A leucine on one strand of the target, a DUF1149 family protein from Levilactobacillus, meets the starting nanobody in two ways. Its backbone hydrogen-bonds with the backbone of CDR3, and it also lies against a phenylalanine from CDR2. The surrounding site takes in helical and loop residues as well as strands.

Target sequence: MIKNIVSINLRSVNMDDIQAAFNKYSKENGLGSTPTEIQVKLATSVRGNGVSKKNANRLSFFVNLDMSFGTHNEAEPDDILGTIKTMYEIRVLVDDYSEDLNKKGNIEKLVPHEELLNIVEPYFRELIASLIDRTELSLATIPYHFWENQ

Starting nanobody (VHH, 126 residues): QVQLVESGGGLVQAGDSLRLSCAASGRTFSNQVDGWFRQALGKEREFVAVISKFLGFTYYTDSVKGRFTISRDNAKNTVYLQMNSLKPEDTAVYYCARNNSDTMILSVRESAYDYWGQGTQVTVSS

Modelled complex:
Amino acid sequence: MIKNIVSINLRSVNMDDIQAAFNKYSKENGLGSTPTEIQVKLATSVRGNGVSKKNANRLSFFVNLDMSFGTHNEAEPDDILGTIKTMYEIRVLVDDYSEDLNKKGNIEKLVPHEELLNIVEPYFRELIASLIDRTELSLATIPYHFWENQ
Amino acid sequence: QVQLVESGGGLVQAGDSLRLSCAASGRTFSNQVDGWFRQALGKEREFVAVISKFLGFTYYTDSVKGRFTISRDNAKNTVYLQMNSLKPEDTAVYYCARNNSDTMILSVRESAYDYWGQGTQVTVSS
């Protein structure tokens, strides 16, 4: 399916004000307190486009990886402490592209979603680890470690 | 359909190490999350450790941090719990659990996990 990966680009990063979220948590749960039962959710989506009119087999896949950090509260849906929203662009060459697939808007079906996620995974892992280490998320006992597996 | 089978439990002395294995059968998914729970006699089952397939996130309950390591071998569809510096209070039946949801959810709560093994006994004598 994918013949070659041409580039992997981080197109956007949007990160919530983590300090403000922890200050609110501390006021609501006792001064100086930090969350101890963090729930992490990751939502992903994929969109595909043609890149070049001259070379129809050049495609771009946009992969959104939106990570949210929340407290585990059964009574309140999504007590969110912070969100990190990212978008990667993967530019590829494919060797079995057809104009019928492009005209029908089926570019996303040319590459399995998991394959695109696996391509982005090492870059996203490094980005998220760096952001967590530099914010109150690290200090708020979110001891998730990317480096130990995979 | 997923089936989980734990192995590697046994009787050891305080300070010893054990490695538990959770062999899984069935399909795997990028959003899957695997956890270890334990239940001591007369107590409620409690969270021990969790690992995600995507990104390899891990999280541990405080009492095992620095002593236990969760890991996974994707080729064998197997999750491990390396338990070092074992203490008598680690004595319990250890269960592995898996969540296959559309969204990756790392949680310490039992209700987040759809599949459970039958458990393996770990006994740590003083």
């Amino acid at each position: 399916m994918i013949k070659n990966i041409v580039s992997i680009n981080l197109r956007s990063v949007n990160m919530d004000d983590i300090q403000a979220a922890f200050n609110k948590y501390s006021k609501e749960n006792g001064l100086g307190s930090t969350p101890t039962e963090i729930q992490v959710k990751l939502a992903t989506s994929v969109r595909g486009n043609g890149v070049s009119k001259k070379n129809a087999n050049r495609l771009s896949f946009f992969v959104n990886l939106d990570m949210s950090f929340g407290t585990h509260n059964e009574a309140e849906p999504d007590d969110i402490l912070g969100t990190i929203k990212t978008m990667y662009e993967i530019r590829v060459l494919v060797d079995d592209y057809s104009e019928d697939l492009n005209k029908k808007g089926n570019i996303e079906k040319l590459v399995p979603h998991e394959e695109l996620l696996n391509i982005v995974e090492p870059y996203f892992r490094e980005l998220i680890a760096s952001l967590i280490d530099r914010t109150e998320l690290s200090l708020a006992t979110i001891p998730y470690h990317f480096w130990e597996n995979q | 359909q997923v089936q989980l089978v734990e192995s590697g439990g046994g009787l050891v002395q305080a300070g010893d190490s054990l490695r538990l294995s959770c062999a899984a059968s069935g399909r795997t998914f990028s959003n899957q999350v695997d956890g270890w729970f334990r239940q001591a006699l007369g107590k409620e089952r409690e969270f021990v450790a969790v690992i995600s397939k995507f990104l390899g996130f891990t999280y541990y309950t405080d009492s095992v941090k620095g002593r236990f390591t969760i890991s996974r071998d994707n080729a064998k569809n197997t999750v491990y719990l390396q338990m070092n510096s074992l203490k008598p209070e680690d004595t319990a039946v250890y269960y592995c659990a898996r969540n296959n949801s559309d969204t990756m959810i790392l949680s310490v709560r039992e209700s987040a996990y759809d599949y459970w093994g039958q458990g393996t006994q770990v006994t740590v004598s003083s």

All structures and binding effects here are computed predictions, not measurements. Numbering runs sequentially along each chain, without an antibody scheme. Every swap is made in the nanobody, on the best design so far, called the parent sequence.

## Ser30→Thr

Ser30, in CDR1, rests against the target's helical Glu114. One would expect the Ser30→Thr mutant to bind about as tightly as the parent sequence, which is retained. Threonine hydrogen-bonds to Glu114, but trading one small hydroxyl side chain for another probably changes little.

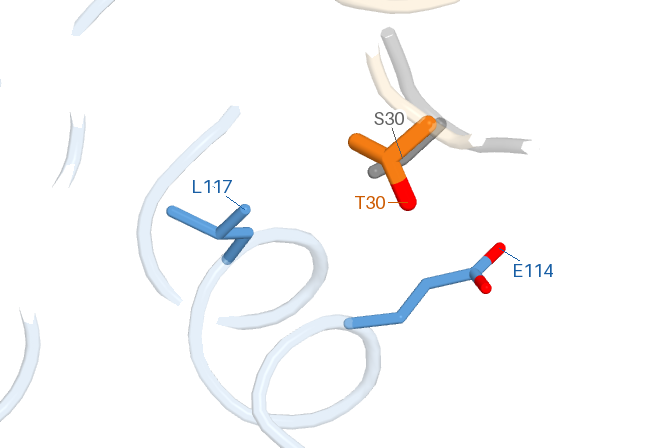
Ser30→Thr beside target Glu114 and Leu117, with the old side chain gray, the new one orange and target residues blue. These views use one predicted model apiece and draw its polar contacts as dashes; the discussion ignores those that don't recur across predictions.

## Ser107→Pro

Ser107, in CDR3, only grazes target Gln39 and His72. With Ser107→Pro, predicted binding is greatly diminished, and serine stays. The mutant has no reliably modelled binding position. Proline removes a backbone NH and restricts the chain, so it may distort the adjacent stretch where nanobody Met104 and Leu106 pair with the target strand.

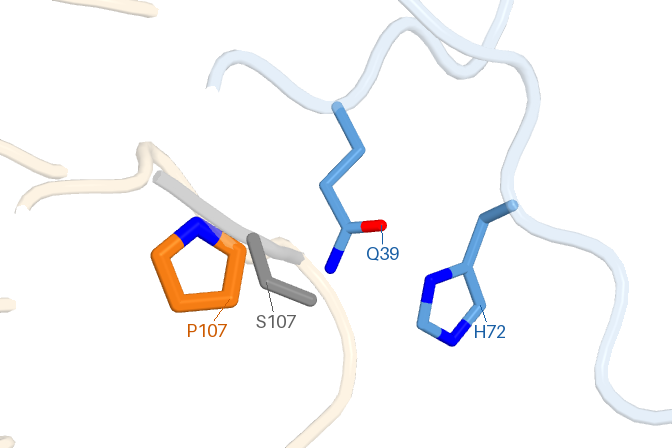
Ser107→Pro laid onto the parent's pose, near target Gln39 and His72.

## Phe54→Ile

Phe54, in CDR2, nestles among target Leu42, Leu65, Leu117 and Glu121. The Phe54→Ile mutant is predicted to bind worse and is dropped. Its placement is too uncertain to read contacts from. A shorter, branched side chain presumably cannot span the strand and helix leucines as the ring does.

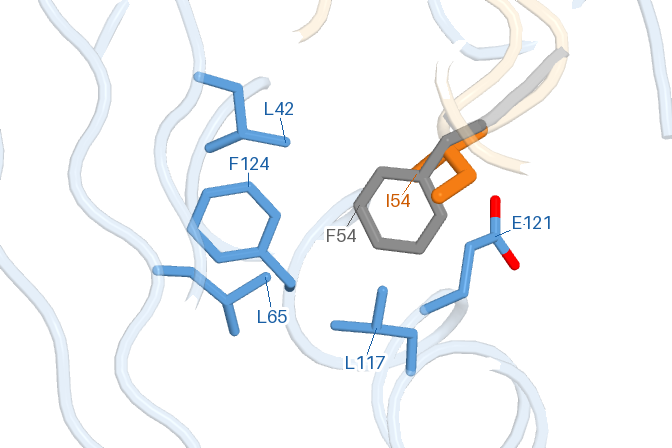
Phe54→Ile laid onto the parent's pose, among target Leu42, Leu65, Leu117, Glu121 and Phe124.

## Phe57→Leu

Phe57, also in CDR2, touches target Val40, Met67 and Phe146. As a result of Phe57→Leu, predicted affinity is gained, and this mutant becomes the parent sequence. Leucine keeps only the Phe146 contact, so the contacts alone do not explain the gain. A smaller nonpolar side chain may let the loop settle more comfortably.

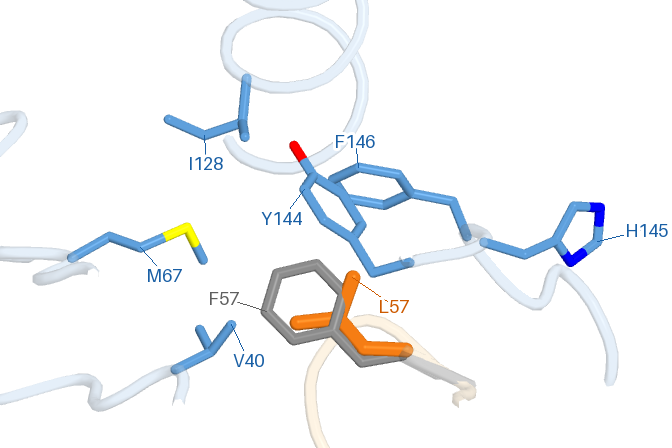
Phe57→Leu with target Val40, Met67, Ile128, Tyr144, His145 and Phe146.

## Asn31→Leu

Asn31, in CDR1, has no lasting contact with the target. In the prediction, the Asn31→Leu mutant binds more tightly than the parent sequence, so the swap is carried forward alongside Leu57. The new leucine lies against target Leu117, which nanobody Phe54 also touches, and plausibly extends that hydrophobic cluster.

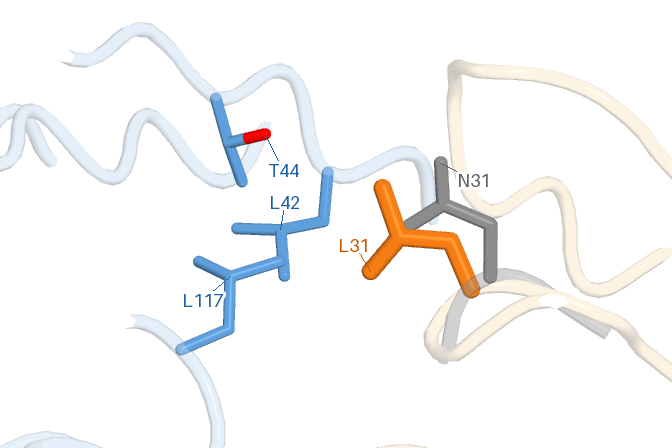
Asn31→Leu near target Leu42, Thr44 and Leu117.

## Leu31→Arg

Leu31 now leans on target Leu117. One would expect the Leu31→Arg mutant to bind more weakly than the parent sequence, so leucine remains. Arginine still touches Leu117 and adds a hydrogen bond to target Thr44 and a salt bridge to target Glu114. Elsewhere, nanobody Leu57 picks up target Trp147, while nanobody Ser30 stops resting on Glu114. The new polar bonds may not repay the cost of stripping water from a charged, flexible side chain.

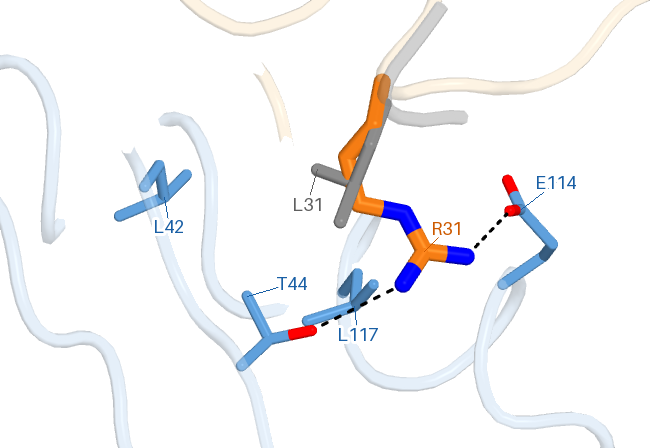
Leu31→Arg with target Leu42, Thr44, Glu114 and Leu117.

## Leu57→His

Leu57 sits against Phe146 in a target loop. With Leu57→His, computed binding is sharply diminished, and the swap is discarded. No dependable arrangement of the complex emerges. Since both leucine and the larger phenylalanine are accommodated here, histidine's polarity is a likelier cause than its size.

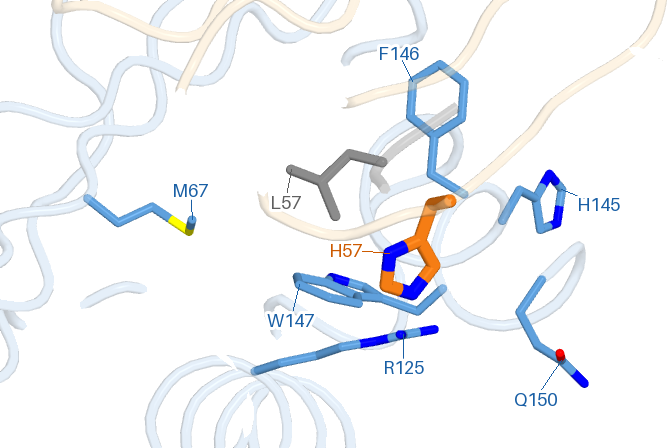
Leu57→His with target Met67, Arg125, His145, Phe146, Trp147 and Gln150.

## Ser30→Tyr

In the current parent sequence, Ser30 both touches and hydrogen-bonds to target Glu114. The Ser30→Tyr mutant is predicted to bind about as well and is not adopted. Tyrosine lies along target Glu114, Leu117 and Asn118, and hydrogen-bonds to target Asn118 and Glu121. These extra bonds may merely replace ones the helix makes with water.

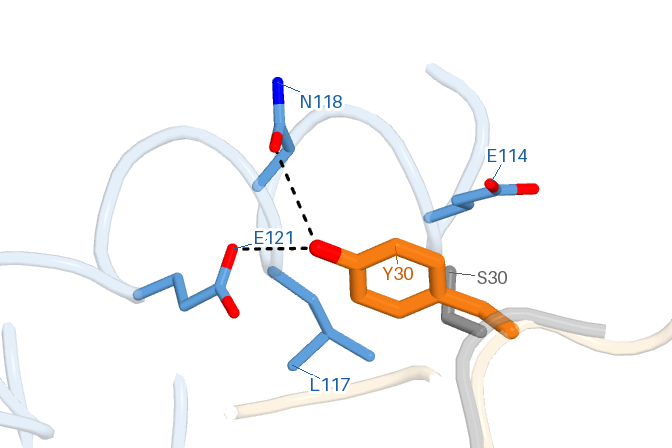
Ser30→Tyr beside target Glu114, Leu117, Asn118 and Glu121.

## Val108→Pro

Val108, in CDR3, contacts the target's loop residue Glu37. As a result of Val108→Pro, modelled affinity is neither gained nor lost, and valine stays. Proline keeps the same contact. This position is one step farther from the strand pairing than 107, and its backbone apparently accepts the constraint.

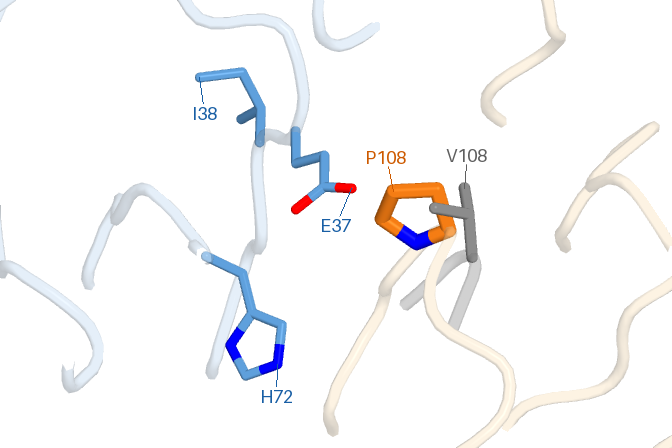
Val108→Pro near target Glu37, Ile38 and His72.

## Leu106→Ile

Leu106, in CDR3, touches target Val40 and Tyr144 and hydrogen-bonds to both through its backbone. Taken alone, Leu106→Ile is expected to leave binding about as tight as in the parent sequence, which stands. Isoleucine loses the Tyr144 interactions but retains the packing and backbone pairing with Val40, suggesting that these matter more.

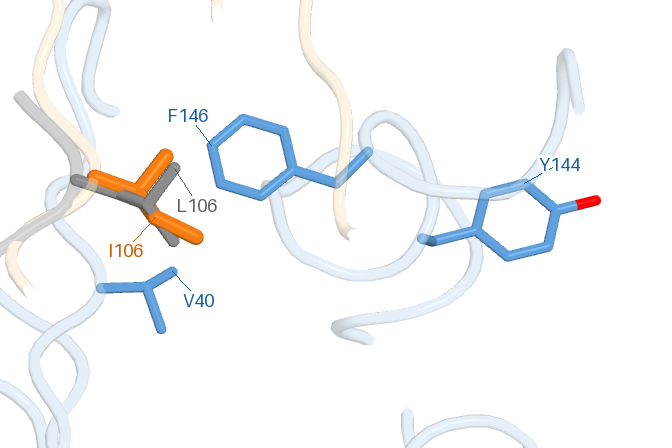
Leu106→Ile with target Val40, Tyr144 and Phe146.

## Gly56→Val

Gly56, in CDR2, just brushes target His145. One would expect the Gly56→Val mutant to bind as tightly as the parent sequence, and glycine is kept. Valine only skims target Arg125 and Glu148, probably burying too little surface to help. Elsewhere, nanobody Arg109 gains contact with target Glu74, and nanobody Ser30 loses its hydrogen bond to target Glu114.

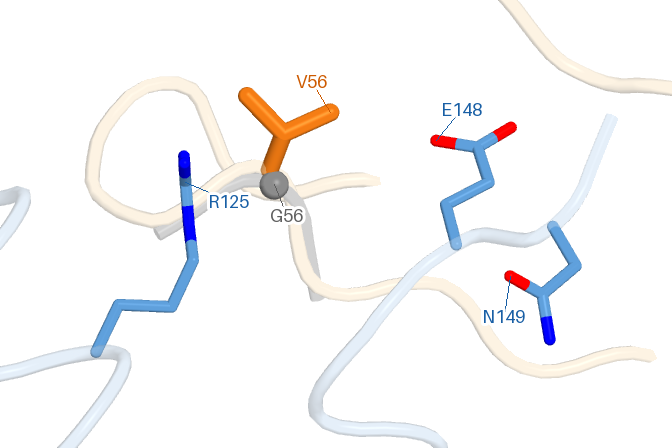
Gly56→Val near target Arg125, Glu148 and Asn149.

## Leu55→Tyr

Leu55, in CDR2, fits against the target's helical Glu121, Phe124 and Arg125, with a backbone hydrogen bond to Glu121. With Leu55→Tyr, predicted binding is severely diminished, so leucine stays. Tyrosine instead contacts target Met67, Arg125, Ile128 and Phe146 and hydrogen-bonds to the Arg125 backbone, while nanobody Ser30 loses its bond to target Glu114. The longer ring seems unable to use leucine's seat on the helix, and its new contacts apparently do not compensate.

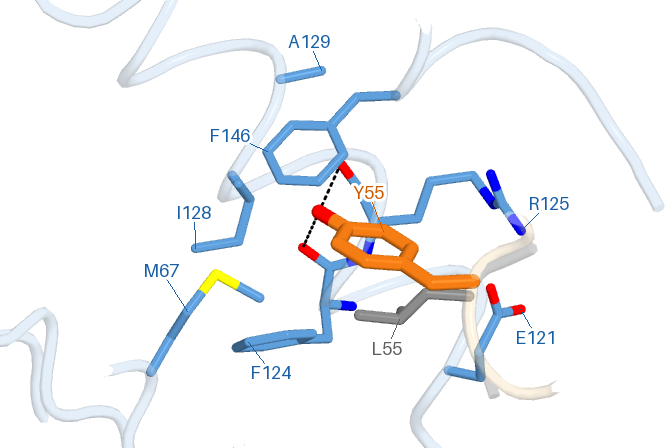
Leu55→Tyr among target Met67, Glu121, Phe124, Arg125, Ile128 and Phe146.

## Arg109→Thr

Arg109, in CDR3, makes only glancing contact with target Asn73 in the parent sequence. The Arg109→Thr mutant is computed to bind about as well and is set aside. Threonine rests on target His72. Neither arginine's length nor its charge appears necessary here.

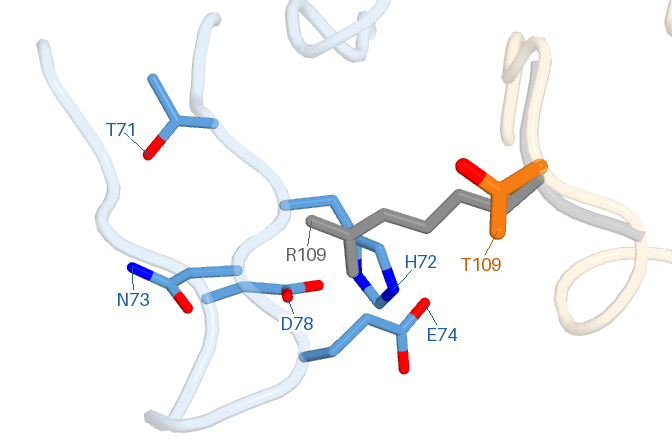
Arg109→Thr with target Thr71, His72, Asn73, Glu74 and Asp78.

## Val108→Met

Val108 lies against target Glu37. After Val108→Met, predicted affinity is neither gained nor lost, and the parent sequence is unchanged. Methionine reaches target Thr36 as well as Glu37, while the hydrogen bond from nanobody Ser30 to target Glu114 disappears. With valine, proline and methionine all comparable, this loop contact probably places few demands on shape.

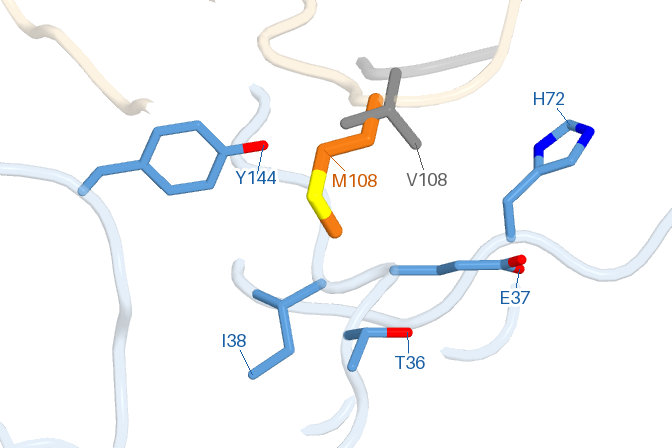
Val108→Met near target Thr36, Glu37, Ile38, His72 and Tyr144.

## Tyr59→Gln

Tyr59, in CDR2, lies against target Pro143 and Tyr144. By prediction, the Tyr59→Gln mutant may well bind as tightly as the parent sequence, and it is not carried forward. Glutamine keeps only the Pro143 contact, and nanobody Leu31 parts from target Leu117. The aromatic ring appears to contribute little.

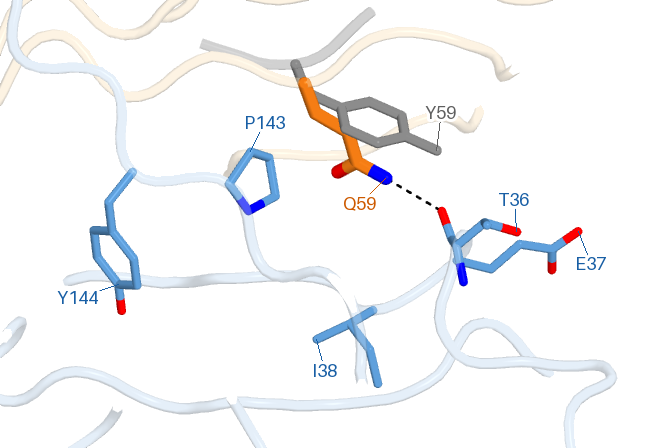
Tyr59→Gln with target Thr36, Glu37, Ile38, Pro143 and Tyr144.

## Leu57→Ile

Leu57 has target Phe146 as its partner. One would expect the Leu57→Ile mutant to bind about as tightly as the parent sequence, which keeps leucine. Isoleucine touches target Tyr144 as well as Phe146. This fits a preference for a medium-sized aliphatic side chain, whatever its branching.

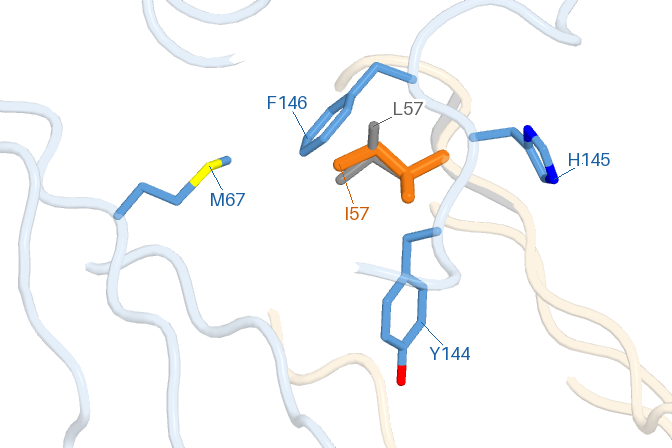
Leu57→Ile beside target Met67, Tyr144, His145 and Phe146.

## Tyr59→Ala

Tyr59→Ala removes the ring from the residue that meets target Pro143 and Tyr144. Modelled binding is preserved, and the parent sequence stays as it is. Alanine still touches Tyr144. Together with the glutamine mutant, this suggests that a large interface residue can be dispensable.

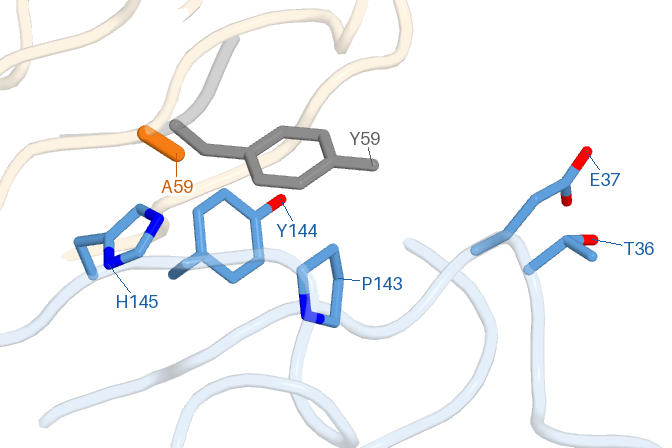
Tyr59→Ala with target Thr36, Glu37, Pro143, Tyr144 and His145.

## Gly56→Gln

Gly56 scarcely reaches target His145. The Gly56→Gln mutant is predicted to bind about as well as the parent sequence and is not taken up. Glutamine only grazes target Asn149 and, like valine, seems to find nothing to grip. Nanobody Ser30 loses its hydrogen bond to target Glu114, and nanobody Leu31 its contact with target Leu117, at no evident cost.

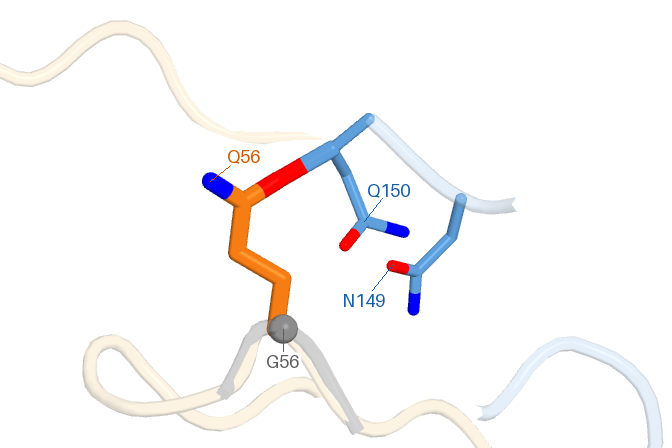
Gly56→Gln near target Asn149 and Gln150.

## The resulting design

The best design carries Asn31→Leu/Phe57→Leu. It is predicted to bind far better than the starting nanobody, and its interface is modelled with moderate confidence.

Final sequence: QVQLVESGGGLVQAGDSLRLSCAASGRTFSLQVDGWFRQALGKEREFVAVISKFLGLTYYTDSVKGRFTISRDNAKNTVYLQMNSLKPEDTAVYYCARNNSDTMILSVRESAYDYWGQGTQVTVSS

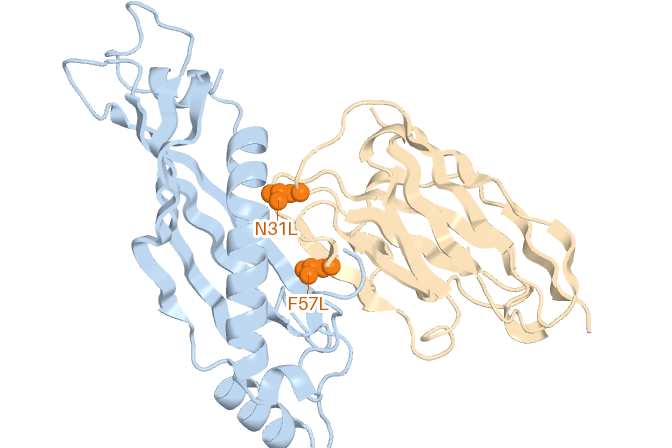
The whole final complex, with the target pale blue, the nanobody pale orange and the Asn31→Leu/Phe57→Leu side chains as orange spheres.

## What this target wants

The predictions favor a well-fitted hydrophobic core in CDR2. That means phenylalanine at 54 among target Leu42, Leu65 and Leu117, leucine at 55 against target Glu121, Phe124 and Arg125, and leucine or isoleucine at 57 against target Phe146. In CDR1 they favor leucine at 31 over asparagine or arginine. Its contact with target Leu117 may not be the whole reason, since some mutants lose that contact without a predicted penalty.

In CDR3, the models pair the backbones of Met104 and Leu106 with target Leu42 and Val40, and either leucine or isoleucine serves at 106. Nanobody positions 30, 56, 59, 108 and 109 accept the swaps tried without predicted benefit.

The swaps to avoid, by these predictions, are above all proline at 107, tyrosine at 55 and histidine at 57, followed by isoleucine at 54 and arginine at 31. Overall, the predictions favor nonpolar side chains of suitable size and an undisturbed strand pairing over added hydrogen bonds or salt bridges.